# Nanobody design against a Rieske domain-containing protein from Sulfolobaceae

Target sequence: MAPVKKVKLCNISDVNEGDIKGFRIENRSLIVIKVKNKIYVYDALCTHRNCNLARMGILKDNKIVCTCHESEFDIETGKPVNGLARKPLTKYEFVIEDNTISVIIP

Starting nanobody, numbered sequentially rather than by an antibody scheme: EVKLVESGGGLVQPGGSLRLSCAASGSLSDFPLVGWYRQTPGKQRDLVADIYATGGTKYGDSVKGRFTISRDNTKNTVYLQMNSLKPEDTAVYYCYGQIAGKPPYWGQGTQVTVSS

A model of the two together, with the target as the first chain:
Amino acid sequence: MAPVKKVKLCNISDVNEGDIKGFRIENRSLIVIKVKNKIYVYDALCTHRNCNLARMGILKDNKIVCTCHESEFDIETGKPVNGLARKPLTKYEFVIEDNTISVIIP
Amino acid sequence: EVKLVESGGGLVQPGGSLRLSCAASGSLSDFPLVGWYRQTPGKQRDLVADIYATGGTKYGDSVKGRFTISRDNTKNTVYLQMNSLKPEDTAVYYCYGQIAGKPPYWGQGTQVTVSS
């Protein structure tokens, strides 16, 4: 098993309720979402046609909505729930230590 | 900083029509999504209609076929044409808009009352 990497993204206070914040690390584009005081970390690219959700995404009705072609994903699972996307968003494991959000990269 | 102001509400008889307007203080073309919600006292806000910058629309089940949303970016205005109104359409109607990555902006609301 390859060693995992822990990569710092931001302080938890840098992400407000209802935010989608984008990050680029190690040739990966990620988003961090805060909804109802819970943090979610996903790949930033919409699975329909790779629109960047940090720039084209919104949170609406407990869904992540890609405004390029109106694909909708469940916030908690990343699964497509409406629109043209057929694959879930890739979820990343993360930790919060000393108010810092760090993503776990395999 | 963005301000949304609704107008066009009022009292109307069942079966009647109203047209709501929502004027944006900034450029409406900066909003990938704008729309309308409505709320009756003691209940959560319900989706009425969405319109995307791409032209796609979505309607709540109870209004589909009776209401039409449109946007005019040159006038910075979103419209809601409400036809065949019913007493259950009585509510405060809120305009809203979303910029990518931000929580929604809400108007102050306009009252629509459908009663004989």

Every structure and outcome here is a computed prediction, and none has been measured.

## Variant 1

Q: The starting nanobody is the incumbent, the best design so far. How does D50Y in its CDR2 compare?

A: It ranks worse, so D50 stays. A small acidic side chain becomes a large, neutral aromatic one. Neither design is placed on the target with confidence, so no contact can be blamed.

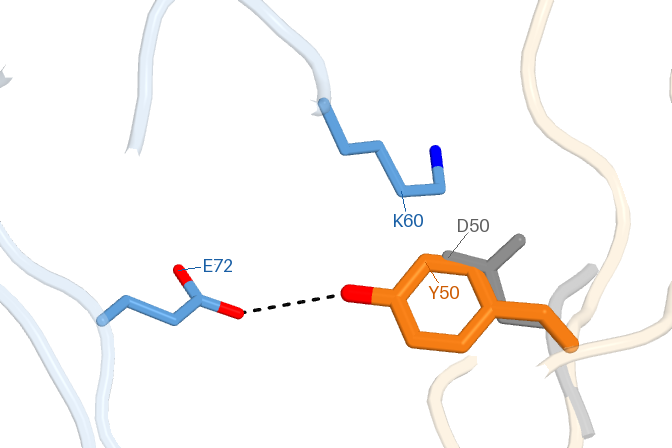
D50Y near target K60 and E72, with the old side chain in gray, the new one in orange and target residues in blue. Each close-up shows one of several predicted models, with close polar atoms joined by dashes; only those that persist from model to model count as bonds in the text.

## Variant 2

Q: What does D50W do at the same position?

A: This also ranks worse and is dropped. Tryptophan, like tyrosine, removes the charge and adds bulk. Either change could matter, and the placement remains too uncertain to tell.

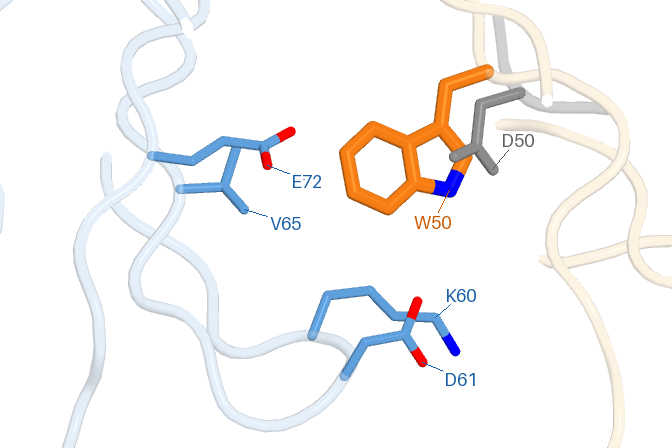
D50W with target K60, D61, V65 and E72.

## Variant 3

Q: How does the nanobody fare with Y52K in CDR2?

A: The variant ranks worse, and Y52 remains. Lysine trades a broad aromatic face for a flexible, positively charged chain. There are no dependable contacts before or after to explain the result.

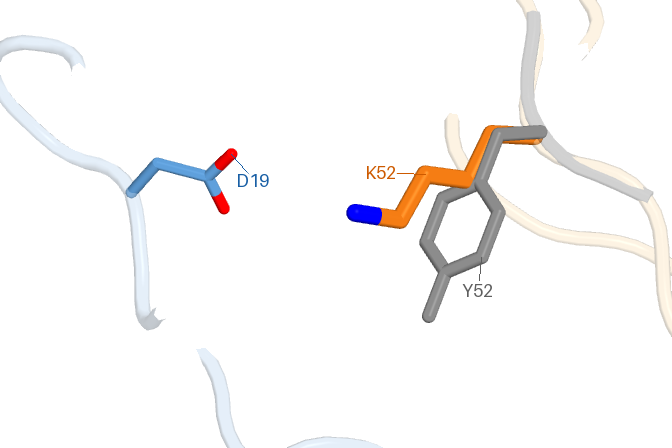
Y52K near target D19, with the old binder superimposed on the new pose.

## Variant 4

Q: What follows from Y52R+T54I, both in CDR2?

A: The pair ranks worse and is set aside. Position 52 gains a positive charge, while position 54 loses its hydroxyl and becomes more hydrophobic. The binding mode is still unresolved, and the two effects cannot be separated.

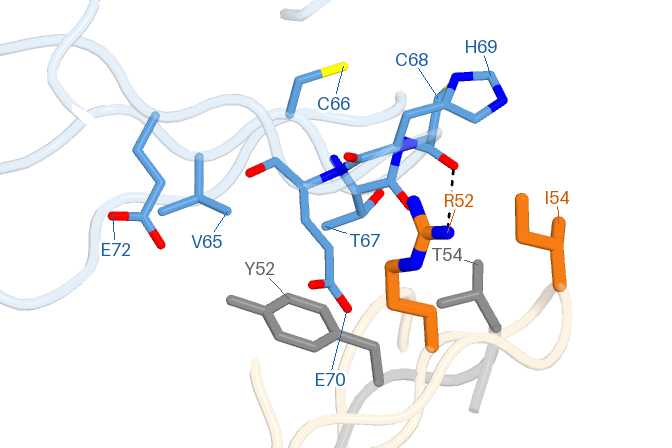
Y52R+T54I beside target V65 through E70, and E72.

## Variant 5

Q: Where does Y52L+Q98E, spanning CDR2 and CDR3, stand?

A: It ranks worse than the incumbent, which stays. Leucine keeps position 52 hydrophobic without a ring, and glutamate puts a charge on a side chain shaped much like glutamine. No reliable pose shows which mutation matters.

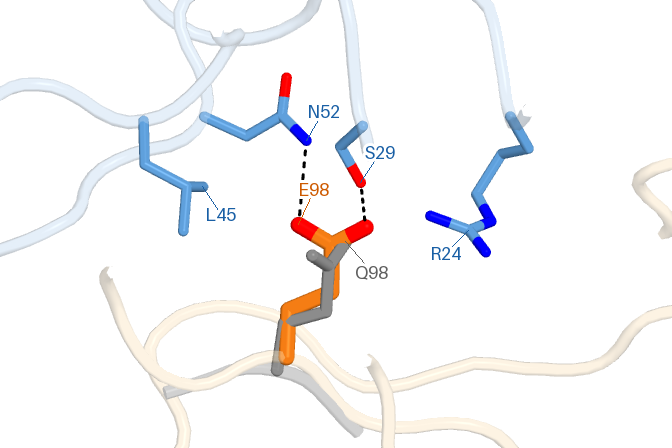
Q98E with target R24, S29, L45 and N52, the old binder superimposed on the new pose.

## Variant 6

Q: What happens with D50Y+Y96K, which adds a CDR3 mutation to one already tried?

A: The combination ranks worse and is discarded. It removes a negative charge and adds a positive one, and its placement is again uncertain. D50Y also ranks worse alone, so this says little about Y96K itself.

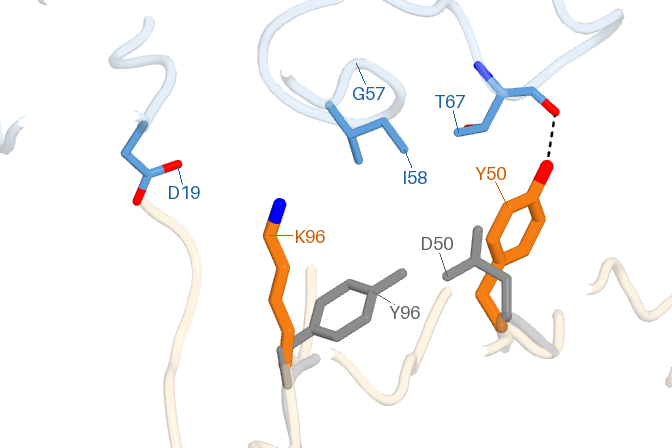
D50Y+Y96K with target D19, G57, I58 and T67, the old binder superimposed on the new pose.

## Variant 7

Q: What is the effect of T54S in CDR2?

A: The ranking is about the same, and the incumbent keeps T54. Serine retains the hydroxyl and gives up only a methyl group. That methyl seems to matter little here, though neither design has a trustworthy pose.

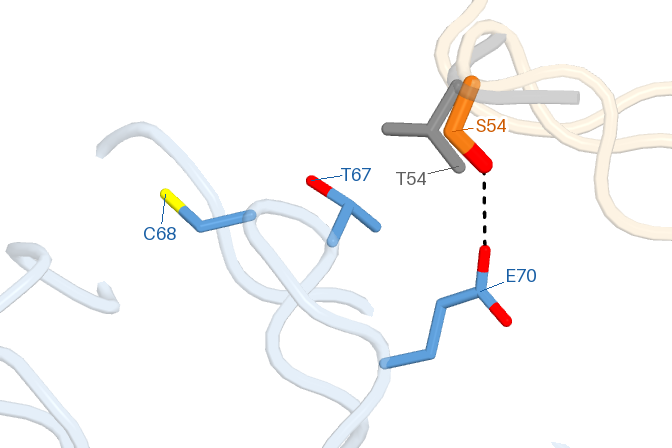
T54S near target T67, C68 and E70.

## Variant 8

Q: How does Q98V in CDR3 compare?

A: It ranks worse, so Q98 is retained. Valine is shorter, branched and unable to hydrogen bond through its side chain. Whether that costs a contact is unclear while the nanobody's position is in doubt.

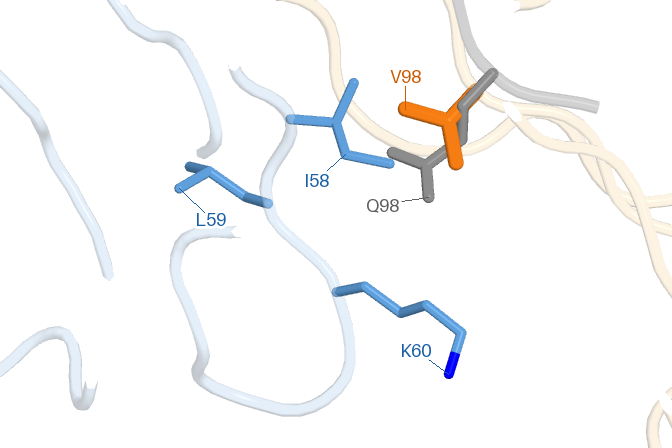
Q98V beside target I58, L59 and K60.

## Variant 9

Q: What comes of P103D, further along CDR3?

A: The mutation ranks worse and is not kept. Proline restrains the backbone, whereas aspartate allows more motion and brings a negative charge. Either could contribute, but there is no settled interface to judge by.

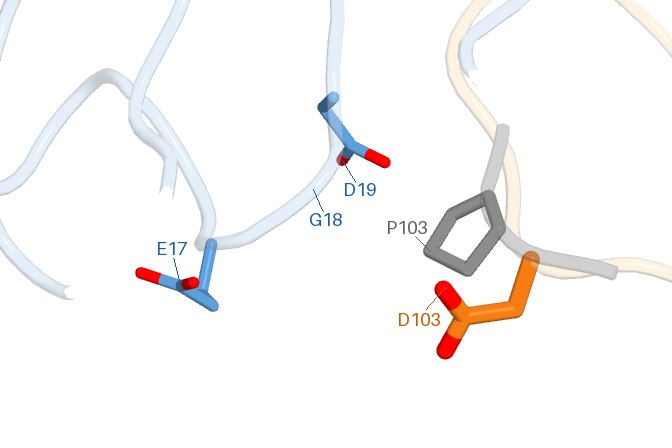
P103D near target E17, G18 and D19.

## Variant 10

Q: How does G56S in CDR2 affect the ranking?

A: It ranks better and becomes the incumbent. The model now places the nanobody with some confidence, and the new S56 hydrogen bonds to target E70. Glycine has no side chain to offer a carboxylate, while a serine hydroxyl is a suitable donor. That bond may help settle the pose, and serine may also make the loop less floppy.

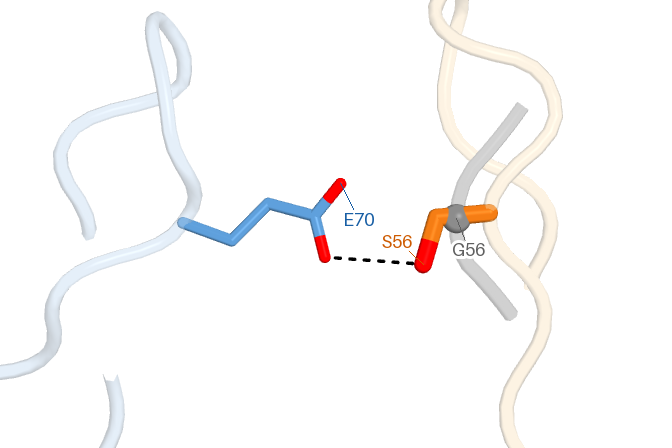
G56S with target E70.

## Variant 11

Q: With G56S carried forward, what does L33R in CDR1 do?

A: The variant ranks far worse, and L33 stays. In the incumbent, this leucine rests against target I58 and K60, but with arginine the pose becomes unreliable. Leucine suits isoleucine and the hydrocarbon stem of lysine. Arginine probably fits that surface poorly and brings a like charge close to target K60.

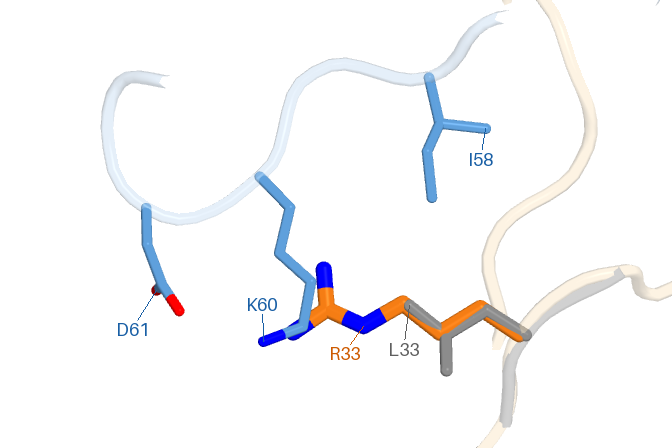
L33R with target I58, K60 and D61, the variant superimposed on the earlier design's pose.

## Variant 12

Q: How does D50W fare now that the nanobody carries S56?

A: It ranks far worse and is dropped again. The incumbent's D50 forms a salt bridge with target K60, whereas the tryptophan variant has no dependable placement. A bulky neutral ring cannot replace that charge pairing and may crowd the site. The same reasoning could account for variants 1 and 2.

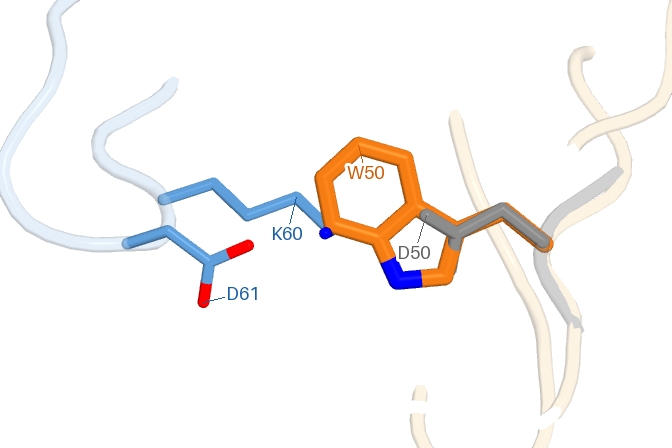
D50W with target K60 and D61, the variant superimposed on the earlier design's pose.

## Variant 13

Q: What is the result of Y52F+Q98P, in CDR2 and CDR3?

A: Together they rank worse, and neither is adopted. In the incumbent, Y52 lies against target E70, while Q98 touches target I58 and hydrogen bonds to the backbone of target L59. The variant loses its well-defined pose.

Phenylalanine removes only a hydroxyl, while proline removes hydrogen-bonding groups and constrains the loop. Proline is the more drastic change, but the pair does not isolate it.

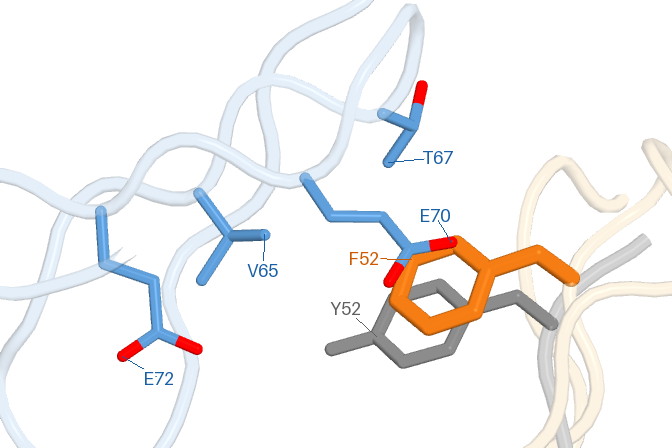
Y52F with target V65, T67, E70 and E72.

## Variant 14

Q: How does D50Q+A100I, also in CDR2 and CDR3, compare?

A: It ranks far worse, leaving the incumbent in place. Before the change, binder D50 pairs with target K60 and binder A100 nestles against target M56. Afterwards the model cannot place the nanobody reliably. Glutamine cannot form a salt bridge, and isoleucine may be too large for the space alanine occupies. Either or both could be responsible.

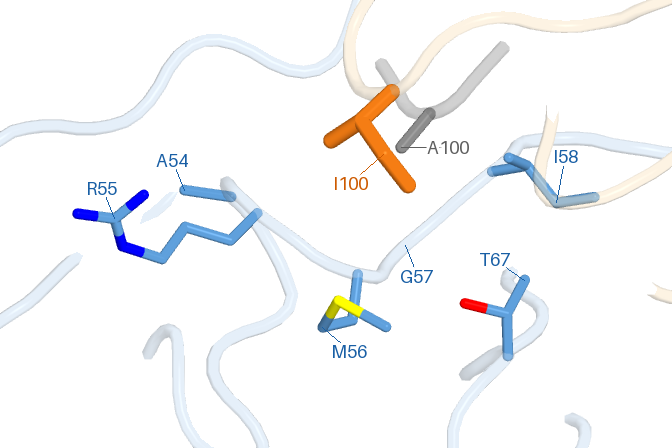
A100I beside target A54 through I58, and T67.

## Variant 15

Q: What happens when CDR1 takes P32E?

A: The result ranks far worse and is not carried forward. Binder P32 sits against target T67, and with glutamate there the pose turns uncertain. A plausible reading is that this spot suits a nonpolar side chain, since a carboxylate is costly to shield from water without a partner.

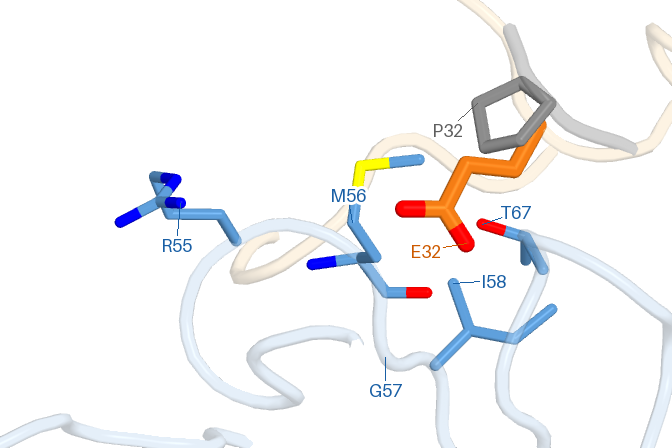
P32E with target R55 through I58 and T67, the variant superimposed on the earlier design's pose.

## Variant 16

Q: What about P32L at the same position?

A: This ranks far better and is the new incumbent. Where proline touches only target T67, leucine also reaches target M56 and I58. Elsewhere, binder K58 gains a salt bridge with target E70, and binder A100 loses its contact with target M56.

Leucine appears to cover a hydrophobic patch that proline is too short to span. Glutamate also replaces the proline ring yet ranks far worse, so freeing the backbone is unlikely to be the whole explanation.

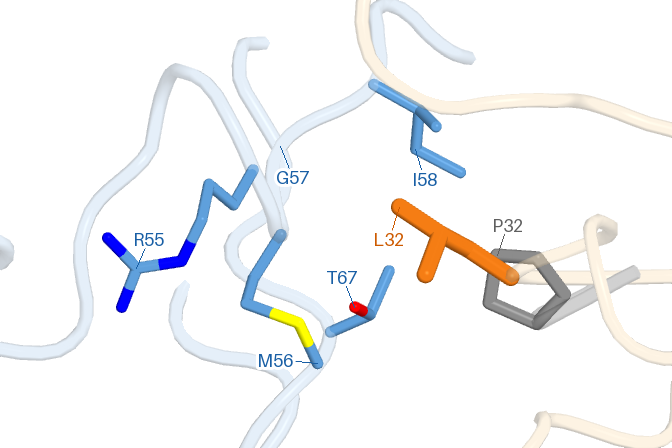
P32L with target R55 through I58 and T67.

## Variant 17

Q: On top of G56S+P32L, what does T57A+I99L, in CDR2 and CDR3, do?

A: The pair ranks better, and both mutations join the incumbent. Binder position 57 has no consistent target contact as threonine or alanine, and position 99 only grazes target I58 as isoleucine or leucine. A hydrogen bond from binder Y37 to target K60 is lost.

The contacts do not explain the gain. Both mutations remove a side chain that branches next to the backbone, which might ease the loops into shape, but neither can be credited alone.

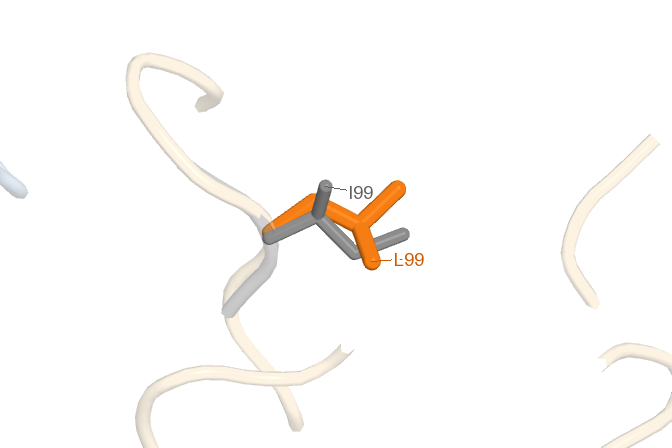
I99L, with no target residue close enough to be drawn.

## Variant 18

Q: How does S56R in CDR2 compare with this incumbent?

A: It ranks worse, so S56 stays. Serine hydrogen bonds to target E70, while arginine leans against the same residue and forms a salt bridge with it. The added charge pairing looks attractive, yet it does not help the ranking.

Binder K58 already pairs with that glutamate in the incumbent, so a second positive charge may add little, and a long side chain is costly to hold still. Of glycine, serine and arginine, the short hydrogen-bond donor fares best.

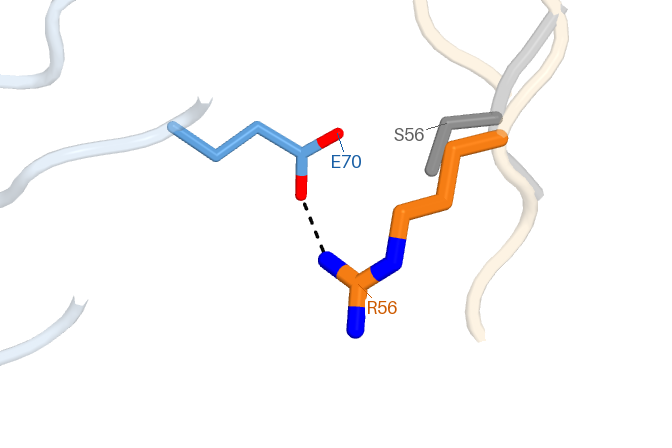
S56R with target E70.

## Variant 19

Q: What is the effect of D50Y+Y52I, both in CDR2?

A: The variant ranks far worse, and the incumbent stands. Binder Y50 still touches target K60 but cannot keep aspartate's salt bridge. Binder I52 contacts target E70 but not T67, whereas tyrosine reaches both. Elsewhere, binder K102 loses its salt bridge with target D19, and binder Y37 regains its hydrogen bond to target K60.

The lost charge pairs and reduced coverage probably outweigh that bond. The blame cannot be divided, although D50Y alone also ranks worse in variant 1.

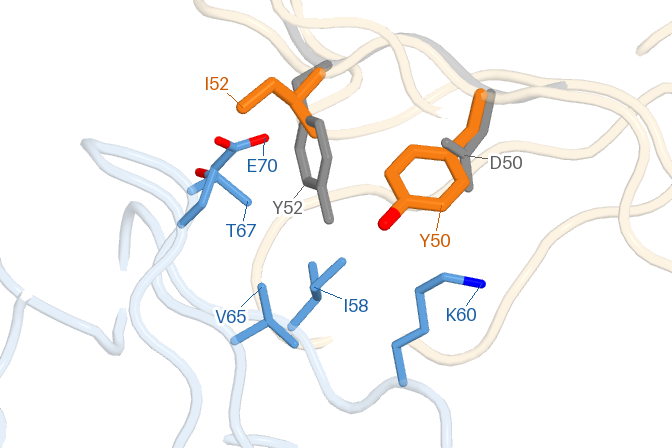
D50Y+Y52I with target I58, K60, V65, T67 and E70.

## The resulting design

The best design is variant 17, which carries P32L+G56S+T57A+I99L. It ranks far better than the starting nanobody, and its predicted interface is moderately confident.

Final sequence: EVKLVESGGGLVQPGGSLRLSCAASGSLSDFLLVGWYRQTPGKQRDLVADIYATGSAKYGDSVKGRFTISRDNTKNTVYLQMNSLKPEDTAVYYCYGQLAGKPPYWGQGTQVTVSS

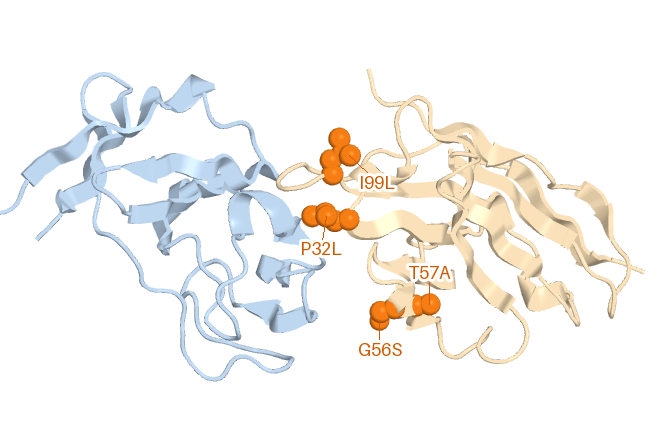
The whole final complex, with the target in pale blue, the binder in pale orange and side chains that differ from the start as orange spheres.

## What this target wants from a binder

The predictions favor nonpolar side chains in CDR1. Binder L32 covers target M56, I58 and T67, and binder L33 lies against target I58 and K60. Leucine at 32 gives the largest step up, while glutamate at 32 or arginine at 33 ranks far worse.

In CDR2, they favor an aspartate at binder position 50 to pair with target K60, and a tyrosine at 52 to span target T67 and E70. Every variant that replaces either ranks worse, although position 52 is changed alone only to lysine. Target E70 is best served by a small donor at binder position 56, with binder K58 supplying the salt bridge.

CDR3 completes the modelled interface. Binder Q98 touches target I58 and hydrogen bonds to the backbone of target L59, while binder A100 rests against target R55. Binder G101 makes backbone-to-backbone hydrogen bonds with target I20 and G57, binder K102 pairs with target D19, and binder P103 contacts target G18. The results support keeping Q98 and P103. The case for a small residue at 100 rests on a double mutation, and positions 101 and 102 are untested.

The predictions thus favor hydrophobic cover over target M56 and I58, with complementary charges facing K60, E70 and D19. They disfavor the charges tried in CDR1, bulky neutral rings at binder position 50, and arginine in place of serine at 56.